Recognition of the dioxygenase DAO by a designed minibinder

The starting design was a 64-residue minibinder with five β-strands, modelled against DAO, a 2-oxoglutarate-dependent dioxygenase of flowering plants. All structures here were predicted, and all binding outcomes were computed from them rather than measured.

Target sequence: MNKYNYGPESVGMSGVIVHTDPGFLTILQDDENVSGLEVVDEITGDLVPVDPIPGTLVVNVGDVAKAWSNGRFRNVKHRVQCYEPTVRTSIALFVLAPKDEKVEAPPQLVDSDHPRRYIPFDFEEYWKLRTSTRSITGEALQSFLAKSS

Starting design: MKLIYHKIYFDDDGFLDIEIKIRDDDGNEINLILRFDFNDDDDDDDDVSMFEVRPGKVIKDYRR

Here is the predicted structure of the unmutated complex.
């Protein structure tokens, strides 16, 4: 579990460039109603602001969830921009993957219309590949495709 | 914020349920249940990516 903080020097220098999260789910709570969170619309390529709604949490899907769901979940590309010289704190909780089990789609999500897309893989192996190739938008998942088709 | 527990399973009706129990920094417990129907011909739960949620309700989702 990681905690994200954006210090008072965040204006124009910090935040997070466009990426996907490597795990299963990320649960985000901002401590202010100021959010620089934006998602990439995969159709248009536009960045769409996620306007904060008081009393809510943001939940987004990561790379492991895309593979586990046999492609039903989409590992959303997003970024965080810090445009104002204010102290900003965001708290993130990461649900990754069981260390003792491979990431593998359950049989309920595999059928003739959704053939198995990914070979079962270890999250640690995926994480190392993603890190070593600097594939921060989930491209390393391609190395675990079951077959081209 | 601290993860107390999570569970991912298909229920008796075939829905995918993701249960998440969190303790926030104030000590309050937050229980989220995310439910997805992948058996629906409408494909509404395909391309699931990001939501703004509170316990028991998805407020807004960001599909595609």
């Amino acid at each position: 579990m990681n905690k994200y903080n954006y210090g008072p020097e965040s204006v124009g220098m910090s935040g997070v460039i466009v990426h996907t999260d490597p795990g299963f789910l990320t649960i985000l709570q901002d401590d202010e109603n100021v959010s620089g969170l934006e998602v990439v619309d995969e159709i248009t390529g536009d960045l769409v602001p996620v306007d904060p709604i008081p009393g809510t949490l943001v939940v987004n899907v990561g790379d492991v969830a895309k593979a586990w769901s046999n492609g039903r979940f989409r590992n959303v590309k997003h970024r965080v921009q810090c445009y104002e010289p204010t102290v900003r704190t965001s708290i993130a909780l990461f649900v990754l993957a069981p260390k003792d089990e491979k990431v593998e789609a359950p049989p309920q999500l595999v059928d003739s219309d959704h053939p198995r897309r990914y070979i079962p893989f270890d999250f640690e192996e995926y994480w190392k590949l993603r890190t070593s190739t600097r594939s921060i938008t989930g491209e390393a998942l391609q190395s675990f495709l079951a077959k081209s088709s | 914020m601290k993860l107390i527990y999570h569970k991912i399973y298909f229920d008796d009706d075939g829905f995918l349920d993701i249960e998440i129990k969190i303790r926030d920094d104030d000590g309050n417990e937050i229980n989220l249940i995310l439910r997805f129907d992948f058996n629906d011909d409408d494909d509404d739960d395909d391309d699931v990516s990001m939501f703004e949620v509170r316990p028991g309700k998805v407020i807004k989702d960001y599909r595609r």

The binder's fourth strand and the loop before it lay along the target backbone, with Val48, Ser49, Phe51 and Val53 making main-chain hydrogen bonds to target Arg74, Val61, Val59 and Leu57, respectively. Binder Ile8, Phe10, Leu16, Phe36 and Phe38 covered a largely hydrophobic patch that included target Phe24, Trp68, Phe73, Pro106 and Leu109. At the binder's N-terminus, Met1 and Leu3 rested on target Ile27, Ile91 and Leu93.

Each mutant was compared with its parent, the best design up to that point. Residues belong to the binder unless identified as the target's.

1. The first mutant combined Met1 to Tyr, Leu3 to Ile, Phe10 to Gln and Phe36 to Tyr. Met1 had touched target Ile27 and Ile91, and Leu3 target Leu93. Phe10 had lain against target Pro106, Gln108 and Leu109, and Phe36 against target Phe73. Predicted binding was greatly reduced, and the parent was kept. The mutant could not be placed reliably on the target. Adding polar groups at two sites on the hydrophobic patch may have been costly, but the N-terminal mutations could also have contributed.

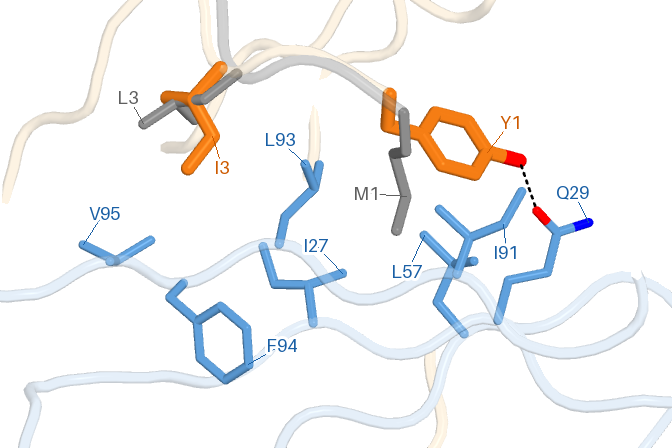
Met1 to Tyr and Leu3 to Ile near target Ile27, Ile91 and Leu93, with old side chains in gray, new ones in orange and target residues in blue. Dashes in these pictures mark polar contacts in a single prediction; the discussion ignores those that don't recur across predictions.

2. Met1 to Leu altered only the terminal residue that had rested on target Ile27 and Ile91. Predicted binding was essentially unchanged, and the mutation was not retained. Leucine kept the contact with target Ile91 and exchanged target Ile27 for Gln29, while Glu52 gained a hydrogen bond to the backbone of target Ile53. Either aliphatic side chain apparently suited this surface.

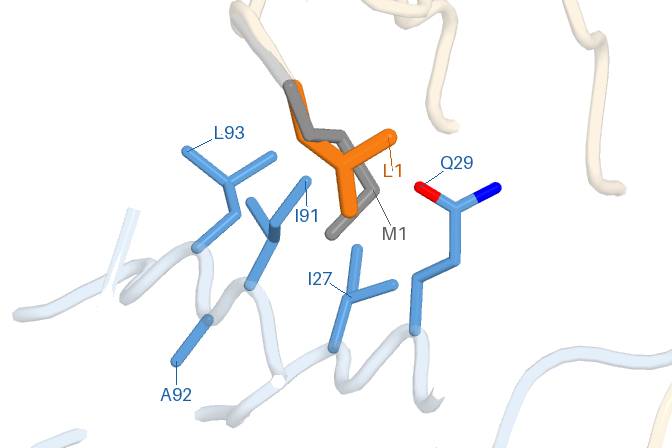
Met1 to Leu, with target Ile27, Gln29, Ile91, Ala92 and Leu93.

3. Leu16 to Trp in the second strand was paired with Tyr62 to Glu in the fifth. The leucine had contacted target Trp68 and Phe73, and the tyrosine target Val39 and Val50. The modelled interaction got weaker, so neither mutation was kept. No dependable binding geometry emerged. Tryptophan may have crowded the target's aromatic rings, or glutamate may have been a poor neighbor for two valines.

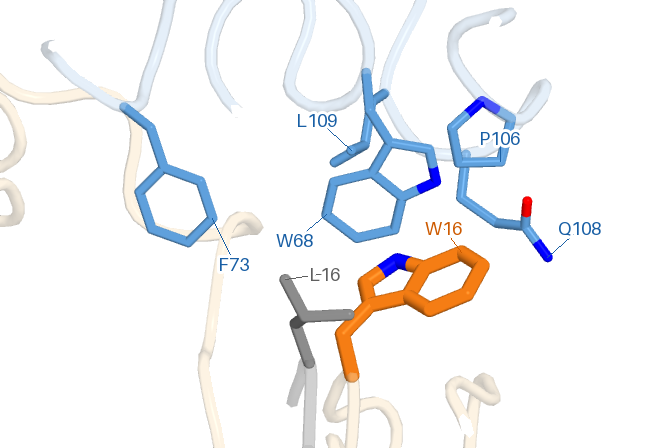
Leu16 to Trp, shown with target Trp68, Phe73 and Leu109.

4. Arg64 to Ala shortened the C-terminal residue, which had leaned on target Ile43. The mutation was computed to be about neutral, and the parent stood. Alanine touched target Val76 instead. Elsewhere, Leu32 met target Leu57, Asp47 formed a salt bridge with target Arg74, and Arg54 hydrogen-bonded to the backbone of target Pro54. These additions brought no net gain, and the long, charged side chain seemed dispensable.

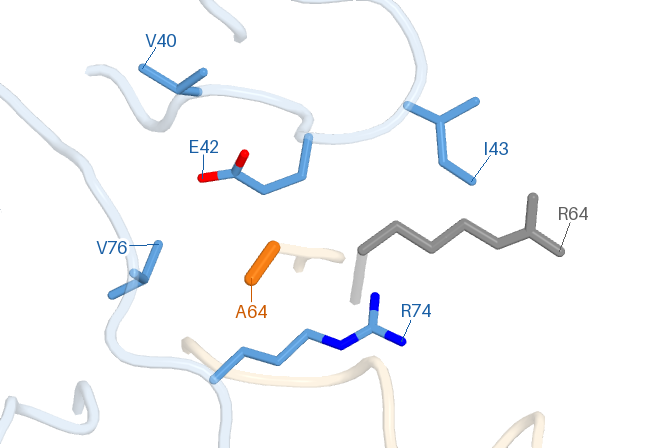
Arg64 to Ala, with target Glu42, Ile43, Arg74 and Val76.

5. Asp25 to Leu replaced a loop carboxylate that had only grazed target Ile91. Expected affinity stayed much the same, and Asp25 remained. Leucine made fuller contact with target Ile91, and Arg64 gained a salt bridge to target Asp41. The new nonpolar contact may have been too peripheral to matter.

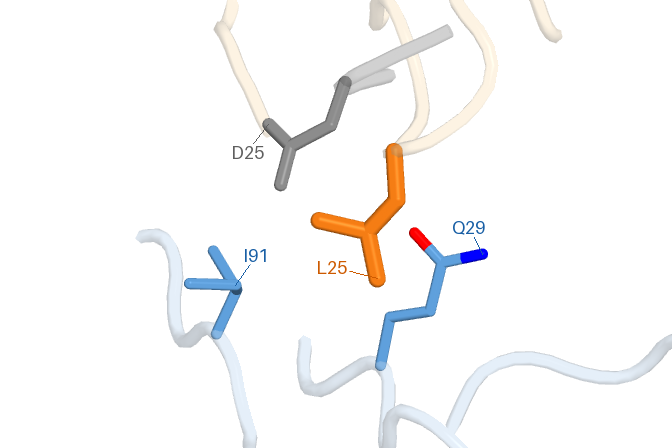
Asp25 to Leu beside target Gln29 and Ile91.

6. Met50 to Gln and Glu52 to Leu changed one face of the fourth strand. Met50 had touched target Leu37, Val39, Val58, Asn60, Val76 and His78, and Glu52 had lain against target Val50 and Ile53. Predicted binding improved, and this mutant became the parent. Gln50 hydrogen-bonded to target Asn60 and contacted target Val50 and Val58, while Leu52 sat on target Ile53 and Thr56. Leu32, Asp47 and Val53 gained contacts, whereas Ile59 and Tyr62 lost some. An amide facing an amide and a hydrocarbon replacing a charge beside isoleucine were both plausible benefits, but their contributions were not separated.

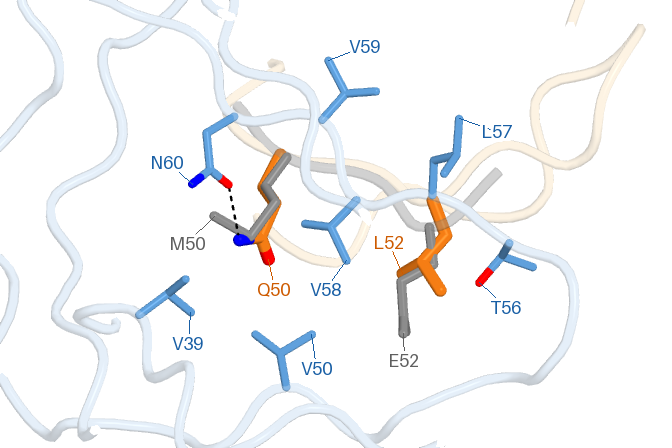
Met50 to Gln and Glu52 to Leu, with target Val50, Thr56, Val58 and Asn60.

7. Phe51 to Tyr added a hydroxyl to a fourth-strand residue that had both packed against target Val59 and paired with its backbone. This was computed to be highly unfavorable and was discarded. The main-chain hydrogen bond survived, but the packing was lost. The site probably had neither room nor a polar partner for the hydroxyl.

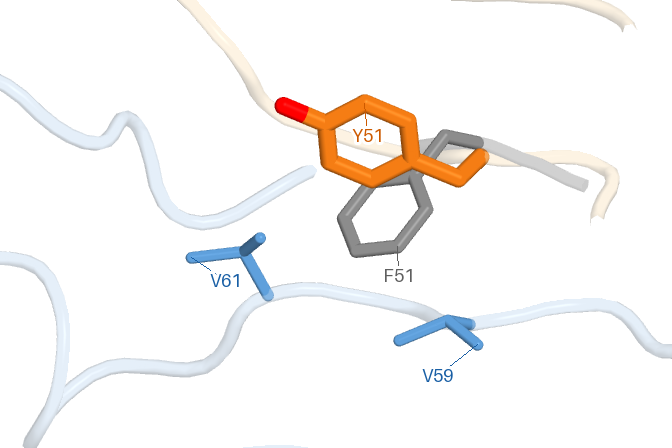
Phe51 to Tyr beside target Val59 and Val61.

8. Val48 to Pro affected the loop entering the fourth strand, where valine had touched target Phe73 and hydrogen-bonded to the main chain of target Arg74. The modelled interaction became much weaker, and valine stayed. The prediction gave no trustworthy arrangement of the complex. Proline lacks an amide hydrogen and restricts backbone geometry, so it likely disrupted the pairing in this segment.

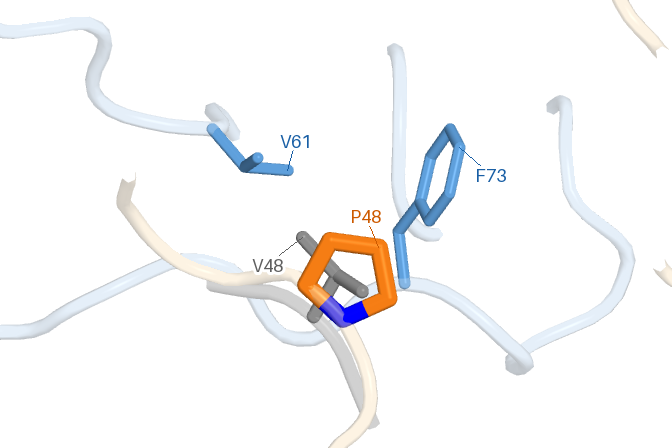
Val48 to Pro, with target Val61 and Phe73.

9. This mutant carried Tyr5 to Phe, Phe10 to Ala, Asp24 to Arg and Arg63 to His. Tyr5 had made no consistent contact, whereas Phe10 had covered target Pro106, Gln108 and Leu109. Asp24 had brushed target Gln29, and Arg63 had rested on target Val39. Together the mutations were expected to reduce affinity, and none was adopted. Ala10 kept the same neighbors and added a backbone hydrogen bond to target Gln108. Arg24 formed a salt bridge with target Asp31, and His63 a backbone hydrogen bond with target Arg74, but Phe38 lost touch with target Leu109. The new polar bonds may have failed to compensate for the surface a phenyl ring buries, although no single cause was isolated.

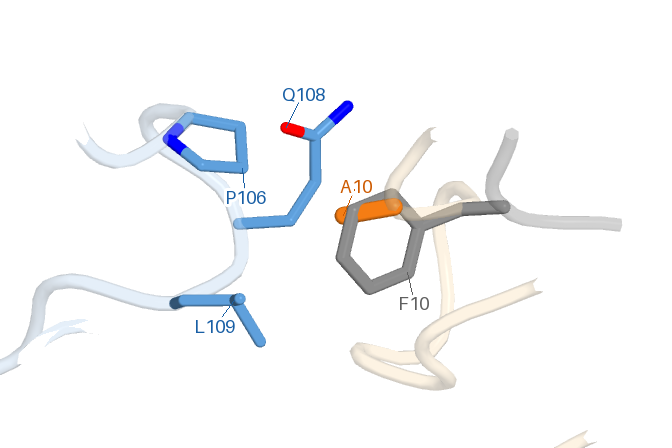
Phe10 to Ala, with target Pro106, Gln108 and Leu109.

10. His6 to Met in the first strand accompanied Asp47 to Gly in the loop before the fourth. In the parent, His6 lay against target Lys3 and Tyr4, and Asp47 formed a salt bridge with target Arg74. Predicted binding fell sharply, and the parent was retained. No reliable placement was found. Loss of the imidazole, loss of the salt bridge and a looser loop were all possible causes that this mutant alone could not distinguish.

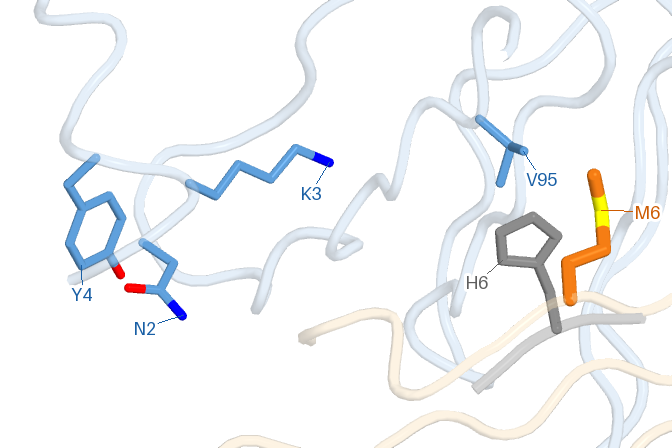
His6 to Met, with target Asn2, Lys3, Tyr4 and Val95.

11. Lys2 to Gln and Arg64 to Ala removed a positive charge from each end of the binder, at residues with no persistent target contact in this parent. The modelled interaction was about as strong as before, and neither was carried forward. Gln2 only skimmed target Leu93 and Ala64 found no steady partner, suggesting that these side chains contributed little.

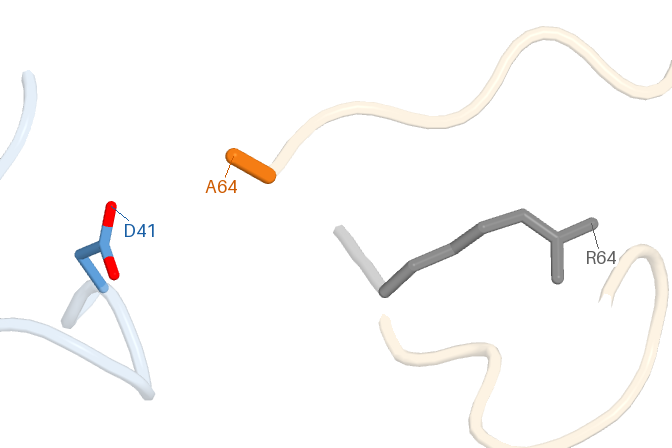
Arg64 to Ala near target Asp41, with the old binder superimposed on the new pose.

12. Asp47 to Gly was next made alone, removing the side chain that had packed and paired its charge with target Arg74. The mutation was computed to be favorable and entered the parent. Gly47 made a main-chain hydrogen bond with target Arg72, and Asp46 settled against the same arginine, although Met1 lost contact with target Leu93. Removing the aspartate may have let the loop trade an exposed salt bridge for better backbone pairing. Because mutant 10 came from the same parent, this result implicated His6 to Met in that earlier loss.

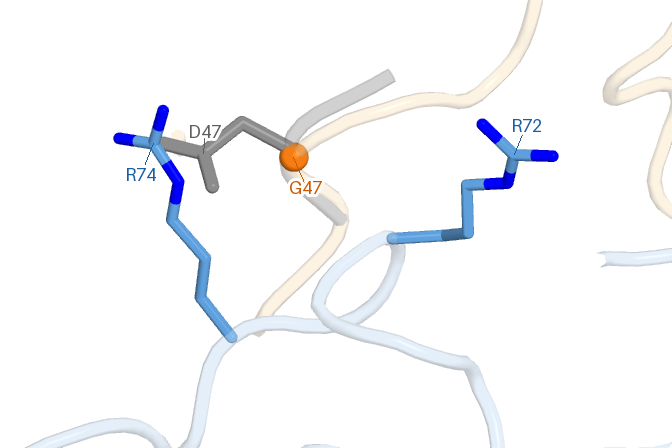
Asp47 to Gly, with target Arg72 and Arg74.

13. Phe10 to Leu, Ile18 to Ala, Phe38 to Trp and Asp45 to Glu were introduced together. Phe10 had lain on target Pro106, Gln108 and Leu109, and Phe38 on target Arg72, Phe73 and Leu109. Ile18 had lightly touched target Phe24 and Leu25, and Asp45 had just reached target Arg72. A large reduction in affinity was predicted, and the set was dropped. The binder's position became uncertain. Shrinking two hydrophobic side chains while enlarging another may have spoiled the fit to the aromatic patch.

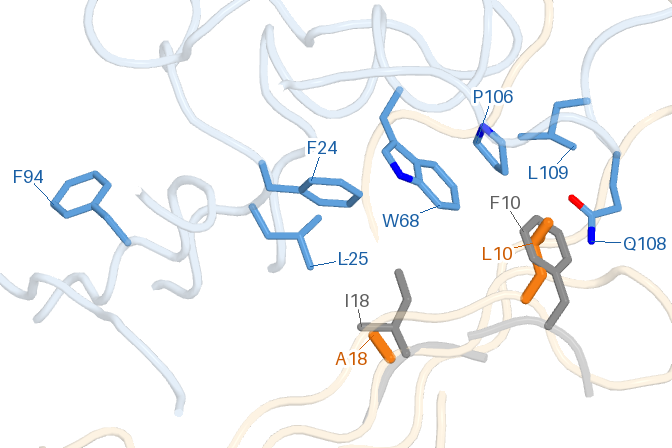
Phe10 to Leu and Ile18 to Ala, with target Phe24, Leu25, Trp68, Pro106 and Leu109.

14. Ile4 to Leu, Asp46 to Val, Phe51 to Met and Asp61 to Lys made up the next mutant. Ile4 and Asp61 had lacked stable contacts, Asp46 had touched target Arg72, and Phe51 had packed and paired with target Val59. The modelled interaction got much stronger, and all four passed into the parent. Each new residue kept its predecessor's contacts, or lack of them. Elsewhere, Met1 regained target Leu93, and Arg64 touched target Val39 and formed a main-chain hydrogen bond with target Glu42, while Val48 lost target Phe73. Flexible, nonpolar methionine may have fitted better, or the binder may have benefited from carrying less negative charge. The contacts did not clearly explain so large a gain.

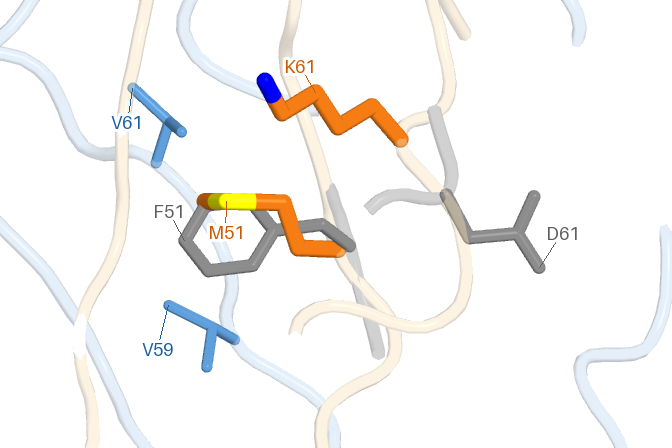
Phe51 to Met and Asp61 to Lys, with target Val59 and Val61.

15. Gly47 to Met restored a side chain at the loop position bonded to the backbone of target Arg72. There was no appreciable change in predicted binding, so glycine was kept. Met47 preserved the hydrogen bond and leaned on target Arg74. Binder Asp41 gained a hydrogen bond to target His114, while Val46 lost contact with target Arg72. The earlier benefit at position 47 thus probably owed more to removing aspartate than to glycine's flexibility.

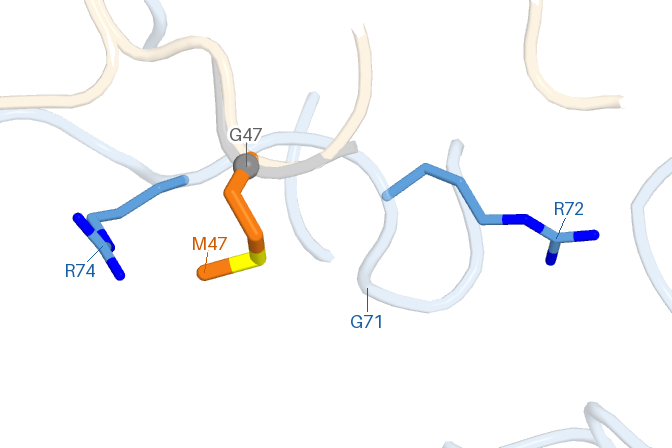
Gly47 to Met, with target Gly71, Arg72 and Arg74.

16. Leu34 to Glu placed a charge in the third strand, where leucine had made only glancing contact with target Leu25. Predicted binding was reduced, and the mutation was rejected. Glu34 had no consistent partner. Leu32 and Val53 both lost target Leu57, while Leu32 now met target Val59 and Ile18 reached target Phe73. The carboxylate may have disturbed the surrounding hydrophobic packing.

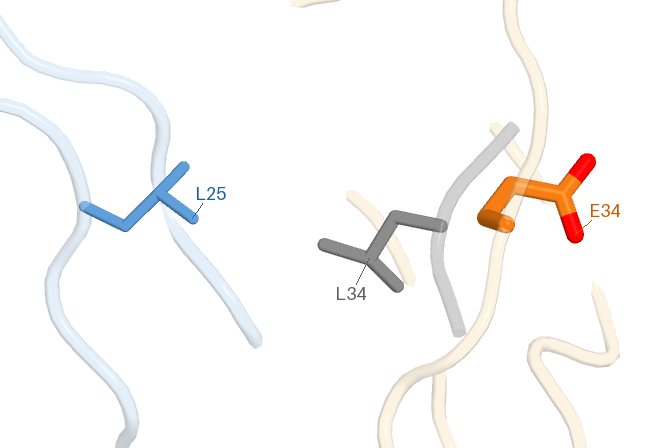
Leu34 to Glu beside target Leu25.

The best design was mutant 14, whose interface was predicted with confidence and whose computed binding was greatly improved over the start. It carried Ile4 to Leu, Asp46 to Val, Asp47 to Gly, Met50 to Gln, Phe51 to Met, Glu52 to Leu and Asp61 to Lys.

Final design: MKLLYHKIYFDDDGFLDIEIKIRDDDGNEINLILRFDFNDDDDDDVGVSQMLVRPGKVIKKYRR

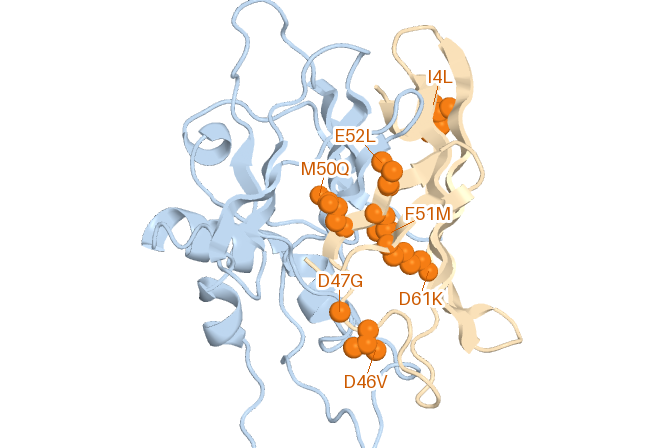
The whole final complex, with the target in pale blue, the binder in pale orange and side chains that differ from the start as orange spheres.

The predictions favored a binder whose residues 47 to 53 paired with the target backbone at Arg72, Arg74, Val61, Val59 and Leu57. Along this segment they preferred glycine or methionine to aspartate at 47, and valine to proline at 48. Glutamine at 50, facing target Asn60, was favored together with leucine at 52. Position 51 suited a nonpolar side chain: phenylalanine served, methionine belonged to the best combination, and tyrosine was strongly disfavored.

Beyond this segment, the predictions favored keeping His6 against the target's N-terminal residues and a hydrophobic face over target Phe24, Trp68, Phe73 and Leu109. That face comprised Ile8, Phe10, Leu16, Ile18, Phe36 and Phe38, and every mutant that altered it had weaker predicted binding, though always with several mutations present. Positions 1, 2, 25 and 64 tolerated Leu, Gln, Leu and Ala, respectively, without gain. The changes to avoid, by these predictions, were those that interrupted backbone pairing or brought a hydroxyl or charge into nonpolar packing, even at a residue as lightly engaged as Leu34.